# Mutating an antibody Fv against an HD domain-containing protein

The target is an HD domain-containing protein from Apibacter muscae.

Target sequence: MNYYQLVQDARQFSILAHKEQKYGAYPYDIHLGHVVEVLIRNAVGFYSEEDYTLLAVAWLHDILEDTNTSKEQLNIRFNINIAEIVYALTDGKGNTRKEKKEEVYKKIIYNQEAIIVKLADRIANVEFSLIHGNIEKIKKYYTEQKDLENYIKPNISTNLGKILFEYLEKIFTNNIYLIK

Starting Fv, numbered sequentially along its heavy (H:) and light (L:) chains: VH: QVQLQQSDAELVKPGASVKISCKASGYTFTKYSIHWAKQKPEQGLEWIGYINSNKGDAKYNEKFKGKATLTADKSSSTAYMQLNSLTSEDSAVYFCKRGGLDHWGQGTTLTVSS VL: DIQMTQSPASLSVSVGETVTITCRASENILGELAWYQQKQGKSPQLLVYAASNLADGVPSRFSGSGSGTQYSLKINSLQSEDFGSYYCQHLYDYPLTFGGGTRLEIK

Backbone model:
């Protein structure tokens, strides 16, 4: 099994589905690639189905939210597991903002791979904001860190998830002077 | 080394039912669907449907609704296809396939003969 | 349902020739097309996925191309082991229909 080729297949599928979508002034794939890079620099490789799942989900994690791609198309194109993880990372149903947030976190916390990708996504967002000096977004992510502490942290059971969460805490500690 | 081992060839009478098995190994059964296809000589391949091996729900090609019933047993990592009210038109080779890119079973030949 | 029209239905060619097999989808399938080779009495084997990506271990004389509704499989410098049947299948939406097949025979 050539996992590197399979990840590049997921990358190409995601890039085509996102079309001209932007992340700030950049094509959206800059953000998706950043999430993948966070995983790779934390020792996710191309050696196992588990590695493939994490990297493919990282490329695909916003596809249900932001594109016309359906969960069924992900199941056809990739597999049940990838489709379910991407679904878990997609905004929840509910009548209020609080209900939608609680529904999304409820889906995420029962899937360790969803937890890992959620944390990598947040790290990518925070790192991008730091690089570009977007203090307003850094403050917003700092406030939202309470949600990750309340919902995600107690439910992390993987070493990678713990490493990513600790790194995220360290980013905020090291940059607290920007938040005051 | 993903493997899909199908049950042996069947010779059955019209009107009977048959249950074809597809035993999976070399991967986590609940992470991939199992698809089924029919191949008659000279008519090529037809997609029958798939079974979600984790949730147990199935999707069917409309042509095969009522003819085929797809199930999965997590504890034995085995998918099943039951074919009902058999006629000579059901004589074919039946394949299971793991969802995703590749990995086919070896095929099960069904002969319906009066 | 998306219908797949595959042509030709059969082809008689010599070793060393170049062969092109085509599939037309009744709707845009956005490159979600696979090609399979099937030897007599065997299961289909994947040759190409996502229209143009060669499956692992497939010889470079095989190539896939196309987009939208039009797709092709090309075999350069045909070898004796390439004779058999070829099928396309779209993987865009249910039902996942196959083309009618192409039987490639020795001339």

Every structure and every effect on binding here is computed, not measured.

## Design 1: L:A50V

L:A50V ranks about level with the starting design. L:Ala50, in CDR-L2, only grazes the target's Asp9 and Arg77, and valine grazes Arg77 alone. Elsewhere, H:Ser33 stops resting against target Ile80. The extra methyl groups seem to find nothing useful to cover, and alanine stays.

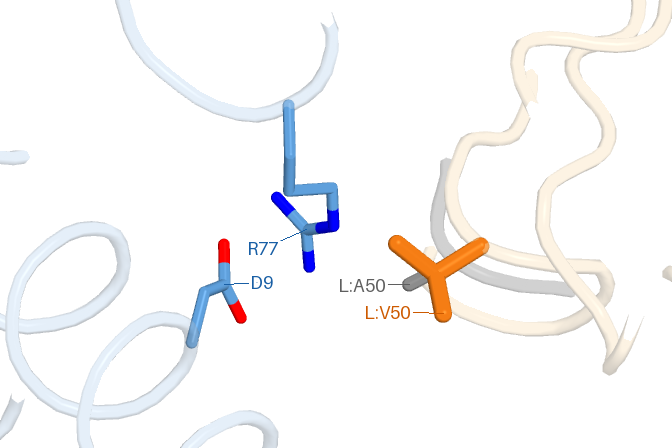
L:A50V beside target Asp9 and Arg77, with the old side chain gray, the new one orange and the target's residues blue. The close-ups each come from a single predicted structure, whose polar contacts are dashed; a bond that most other predictions lack is treated as absent in the text.

## Design 2: H:Y32K

With H:Y32K, predicted affinity is far lower. In CDR-H1, H:Tyr32 hydrogen-bonds to target Glu49 and lies against both Glu49 and Asn79. Lysine might look like a natural partner for that glutamate, but the mutant cannot be placed reliably on the target. A flexible chain is probably a poor substitute for the broad ring.

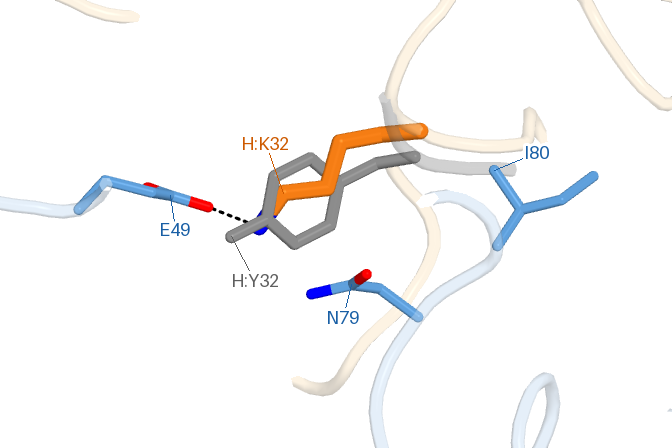
H:Y32K with target Glu49, Asn79 and Ile80.

## Design 3: L:Y49E

L:Y49E is strongly disfavored by the calculation. L:Tyr49 is a framework residue, yet it sits against target Asp9. The glutamate version yields no trustworthy binding mode, so its contacts are unknown. Plausibly, it both removes the ring's surface and brings a negative charge up to an aspartate.

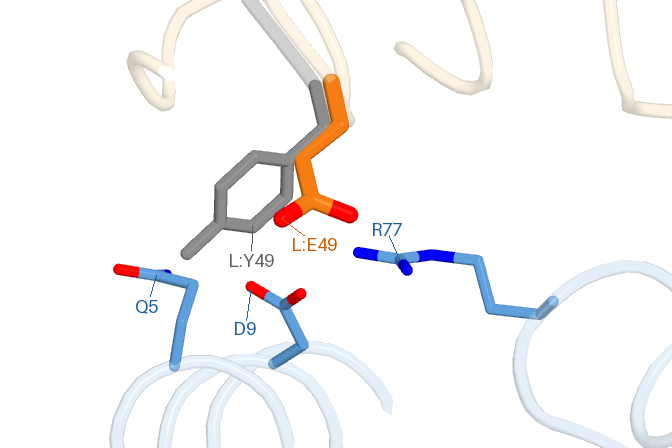
L:Y49E with target Gln5, Asp9 and Arg77.

## Design 4: H:S53Y

H:S53Y comes out behind in the prediction. The serine, in CDR-H2, just brushes target Ile80. Tyrosine could in principle cover that hydrophobic side chain, but it makes no consistent contact with the target, so its bulk appears to buy nothing.

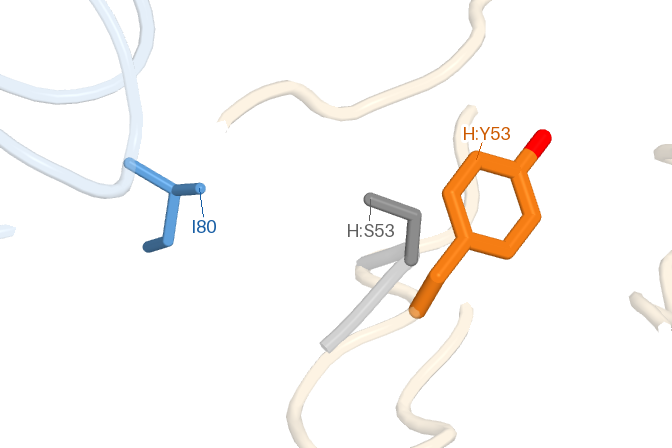
H:S53Y near target Ile80.

## Design 5: L:L96R

The L:L96R mutant is expected to be a much weaker binder. L:Leu96 in CDR-L3 nestles against target Ile76, a good pairing of two aliphatic side chains. With arginine, the prediction cannot settle on a convincing complex. The likely problem is a long, charged group in a spot that needs to exclude water.

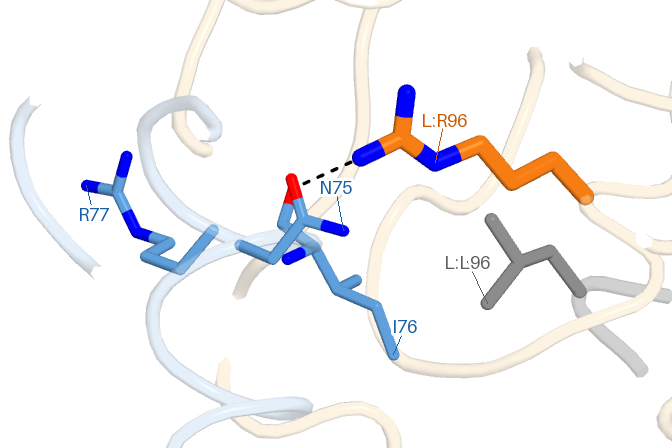
L:L96R with target Asn75, Ile76 and Arg77.

## Design 6: L:Y92L

L:Y92L ranks far higher and becomes the running best. At this CDR-L3 position, tyrosine and leucine both make only glancing contact with target Gln73 and Ile76, and H:Ser33 loses its packing against target Ile80. These contacts do not explain the gain. The smaller side chain may let the loop sit more comfortably, but that is a guess.

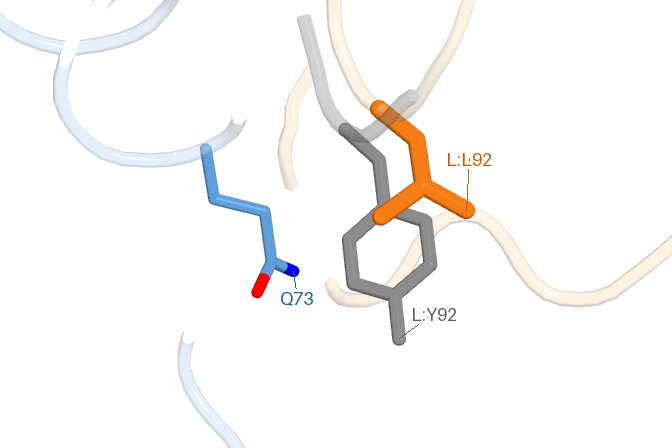
L:Y92L next to target Gln73.

## Design 7: H:K31V

H:K31V leaves predicted affinity essentially unchanged, so it is not kept. H:Lys31 in CDR-H1 leans on target Asn81 and makes backbone-to-backbone hydrogen bonds with Ile80 and Asn81. Valine preserves all this, as main-chain bonds need no particular side chain, and adds packing with Glu49 and Asn79.

Hydrogen bonds also appear from H:Thr28 to target Glu49, from L:Asn53 to Gln12, and from the L:Asp56 backbone to Gln5. However, H:Tyr32 lets go of Glu49, and the gains and losses may simply cancel.

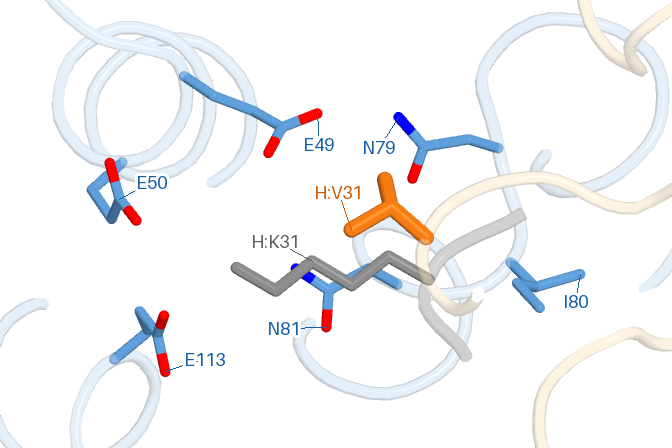
H:K31V with target Glu49, Asn79, Ile80 and Asn81.

## Design 8: L:E32V

L:E32V ranks lower than the running best. L:Glu32 in CDR-L1 forms a salt bridge with target Arg77, whereas valine offers only nonpolar contact with Arg77 and Phe13. L:Tyr49 picks up target Leu6 and L:Asp56 bonds to the backbone of target Asn2, while L:Tyr94 loses its hydrogen bond to target Glu72. The charge pair seems to be worth more than the new packing.

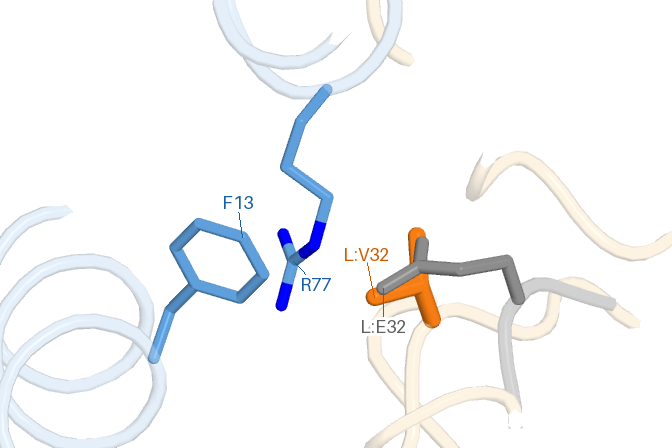
L:E32V with target Phe13 and Arg77.

## Design 9: L:L30K

L:L30K comes out ahead in the prediction and is carried forward alongside L:Y92L. Neither leucine nor lysine at this CDR-L1 position keeps up any contact with the target, so there is no direct explanation. Lysine generally suits a solvent-facing site better than leucine, and longer-range electrostatics might contribute.

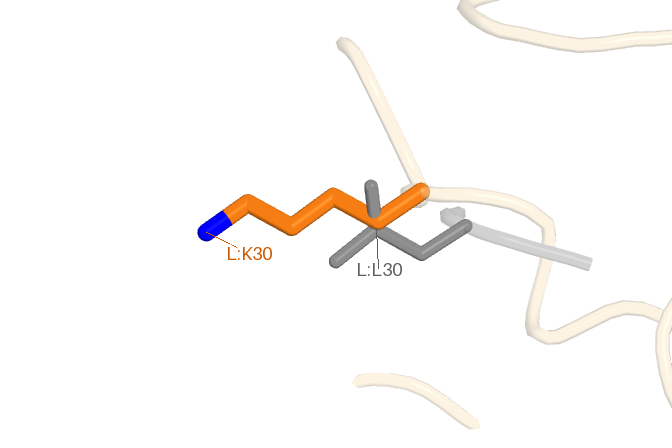
L:L30K, with no target residue near enough to be drawn.

## Design 10: H:Y50H

The calculation is roughly indifferent to H:Y50H. In the running best, H:Tyr50 of CDR-H2 only skims target Glu72 and Asn75, and histidine does the same. H:Ser33 gains a hydrogen bond to target Asn75 and L:Tyr49 meets target Gln5, with no net benefit. Either ring seems acceptable, and tyrosine stays.

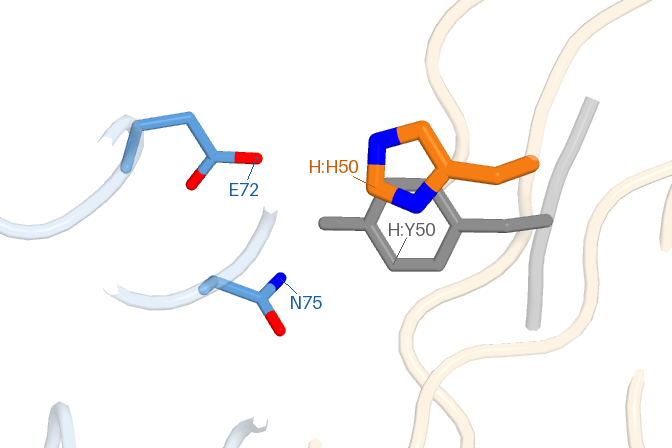
H:Y50H beside target Glu72 and Asn75.

## Design 11: L:Y49V

L:Y49V is expected to be a weaker binder. The tyrosine now lies against target Met1 and Asp9, while valine hardly reaches these residues or Arg77. A new hydrogen bond from L:Asn53 to target Gln12 does not compensate. Since neutral valine and acidic glutamate both fall behind, the ring's size and reach probably matter, beyond any charge effect.

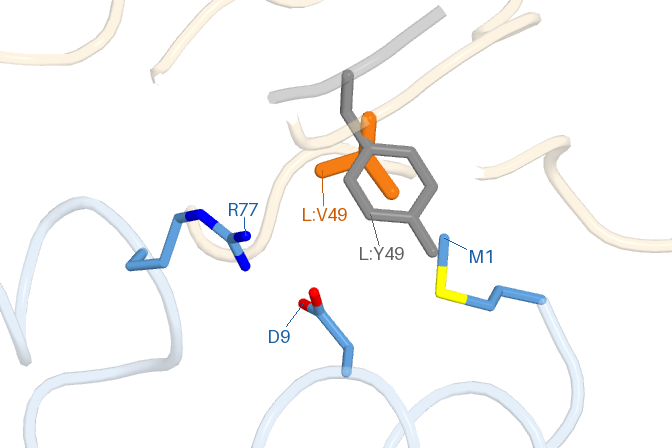
L:Y49V with target Met1, Asp9 and Arg77.

## Design 12: H:G99E

Predicted affinity is lower with H:G99E. H:Gly99 in CDR-H3 makes only faint contact with target Phe78. Glutamate presses against Asn79 and hydrogen-bonds to the backbone of Ile80, though L:Tyr94 loses its bond to target Glu72. Added contacts are not automatically gains: partly burying a carboxylate, or giving up glycine's backbone freedom, may cost more than they return.

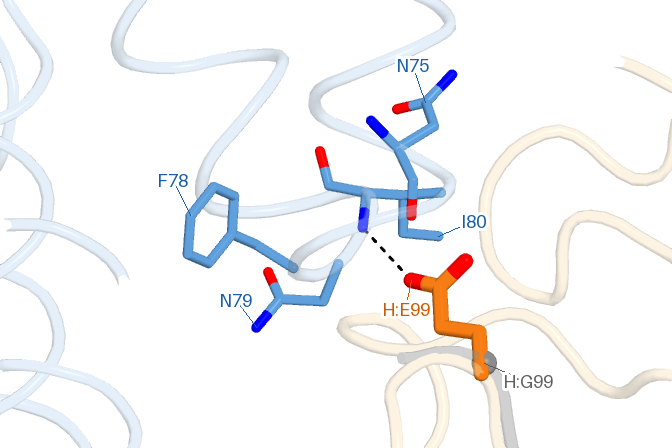
H:G99E with target Phe78, Asn79 and Ile80.

## Design 13: H:T28W

H:T28W is disfavored by the calculation. H:Thr28 in CDR-H1 hydrogen-bonds to target Glu49 through both its side chain and its backbone. Tryptophan gives up those bonds for a light touch on Glu50, although L:Asn53 gains its bond to target Gln12. A small hydroxyl seems to suit this acidic patch better than a large ring.

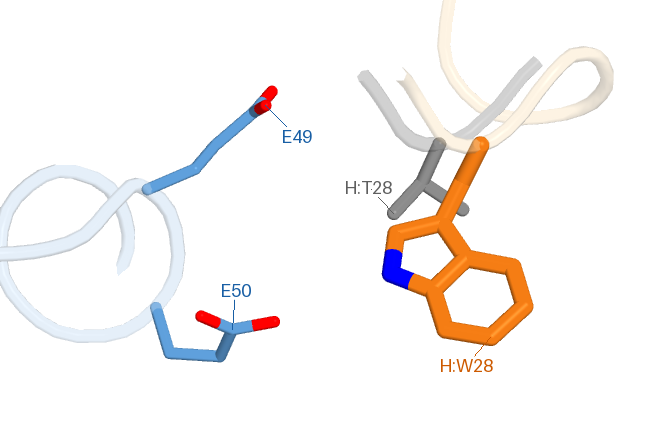
H:T28W with target Glu49 and Glu50.

## Design 14: H:S53L

H:S53L ranks below the running best. Leucine gets no more purchase on target Ile80 than serine does, and the only new contact is again L:Asn53 with target Gln12. The contacts show no clear cause, but with tyrosine also behind, this part of CDR-H2 may prefer a small, polar residue.

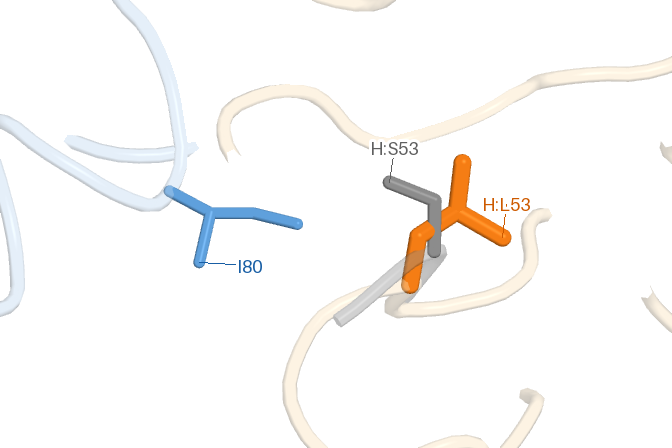
H:S53L near target Ile80.

## Design 15: H:K31Y and L:D93K

Together, H:K31Y and L:D93K give a higher predicted affinity, and both enter the running best. By this stage H:Lys31 has a salt bridge to target Glu49. Tyrosine gives that up but retains the packing with Glu49 and Asn81 and the main-chain bonds to Ile80 and Asn81.

In CDR-L3, L:Asp93 brushes target Ile76, and lysine also brushes Glu72, where a positive charge may be more welcome, though no salt bridge forms. L:Tyr94 switches from hydrogen bonding to packing with target Glu72, and L:Asn53 bonds to target Gln12. Neither mutation is tested alone, so the credit cannot be divided.

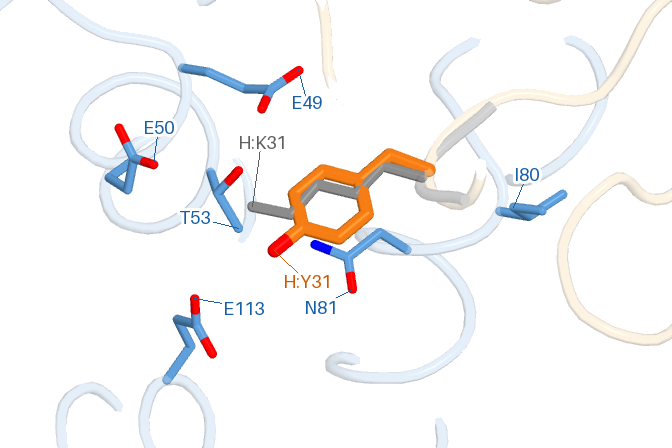
H:K31Y with target Glu49, Ile80 and Asn81.

## Design 16: H:Y31F and H:D102G

The combination of H:Y31F and H:D102G ranks about the same as the running best and is not adopted. Phenylalanine reproduces the tyrosine's contacts with target Glu49, Ile80 and Asn81, suggesting that the hydroxyl adds little. In CDR-H3, H:Asp102 hydrogen-bonds to the backbone of target Met1, while glycine has no lasting contact. The bond from L:Asn53 to target Gln12 also goes. Neither bond looks essential, although the paired mutations could mask opposing effects.

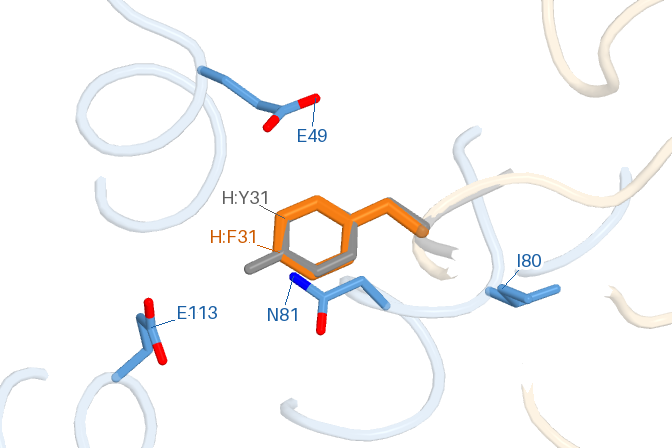
H:Y31F with target Glu49, Ile80 and Asn81.

## Design 17: H:Y32S

H:Y32S falls far behind in the prediction. H:Tyr32 now both hydrogen-bonds to target Asn79 and lies against it. Serine also has a hydroxyl, but is too short to do more than graze Asn79 and Ile80, and L:Asp56 loses its contact with target Gln5. Along with the lysine result, this suggests that the position needs the ring's shape and reach.

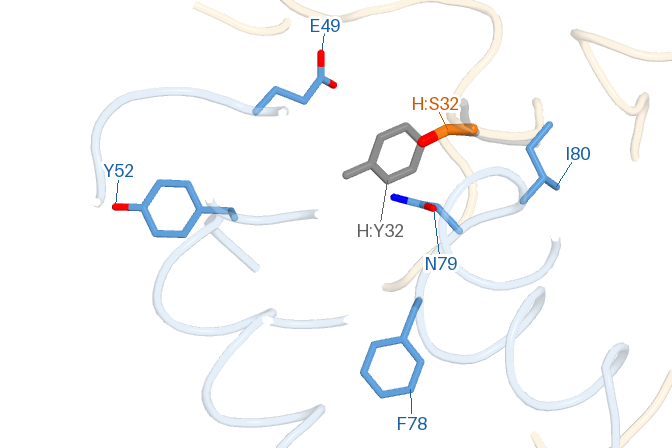
H:Y32S with target Glu49, Asn79 and Ile80.

## The final design

The overall best is design 15, which carries L:Y92L, L:L30K, H:K31Y and L:D93K. It ranks far higher than the start, with a confidently predicted interface.

Final sequence: VH: QVQLQQSDAELVKPGASVKISCKASGYTFTYYSIHWAKQKPEQGLEWIGYINSNKGDAKYNEKFKGKATLTADKSSSTAYMQLNSLTSEDSAVYFCKRGGLDHWGQGTTLTVSS VL: DIQMTQSPASLSVSVGETVTITCRASENIKGELAWYQQKQGKSPQLLVYAASNLADGVPSRFSGSGSGTQYSLKINSLQSEDFGSYYCQHLLKYPLTFGGGTRLEIK

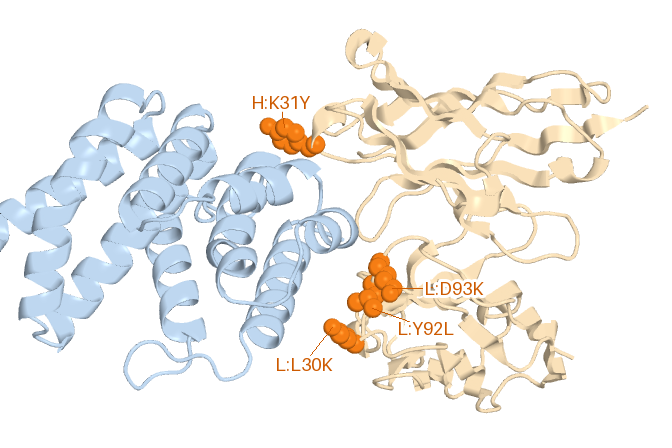
The whole final complex, with the target pale blue, the binder pale orange and the side chains that differ from the start as orange spheres.

## What this target wants from a binder

The predictions favor tyrosine at H:32 against target Asn79, tyrosine at L:49 against Met1 and Asp9, and leucine at L:96 against Ile76, which L:Leu91 and L:Tyr94 also cover. They favor an acidic L:Glu32 opposite target Arg77 and a small hydrogen-bonding H:Thr28 at Glu49. H:31 holds target Ile80 and Asn81 through its backbone and accepts varied side chains. The final model also has salt bridges from H:Lys55 to target Glu84 and from H:Lys59 to Glu72, though neither is tested by mutation.

The predicted gains come mostly from the margins of the interface: leucine at L:92, lysine at L:30, and lysine at L:93 together with tyrosine at H:31. The calculations argue against shrinking or charging the tyrosines at H:32 and L:49, putting a charge at L:96, breaking the salt bridge to target Arg77, or adding bulk at H:28, H:53 or H:99.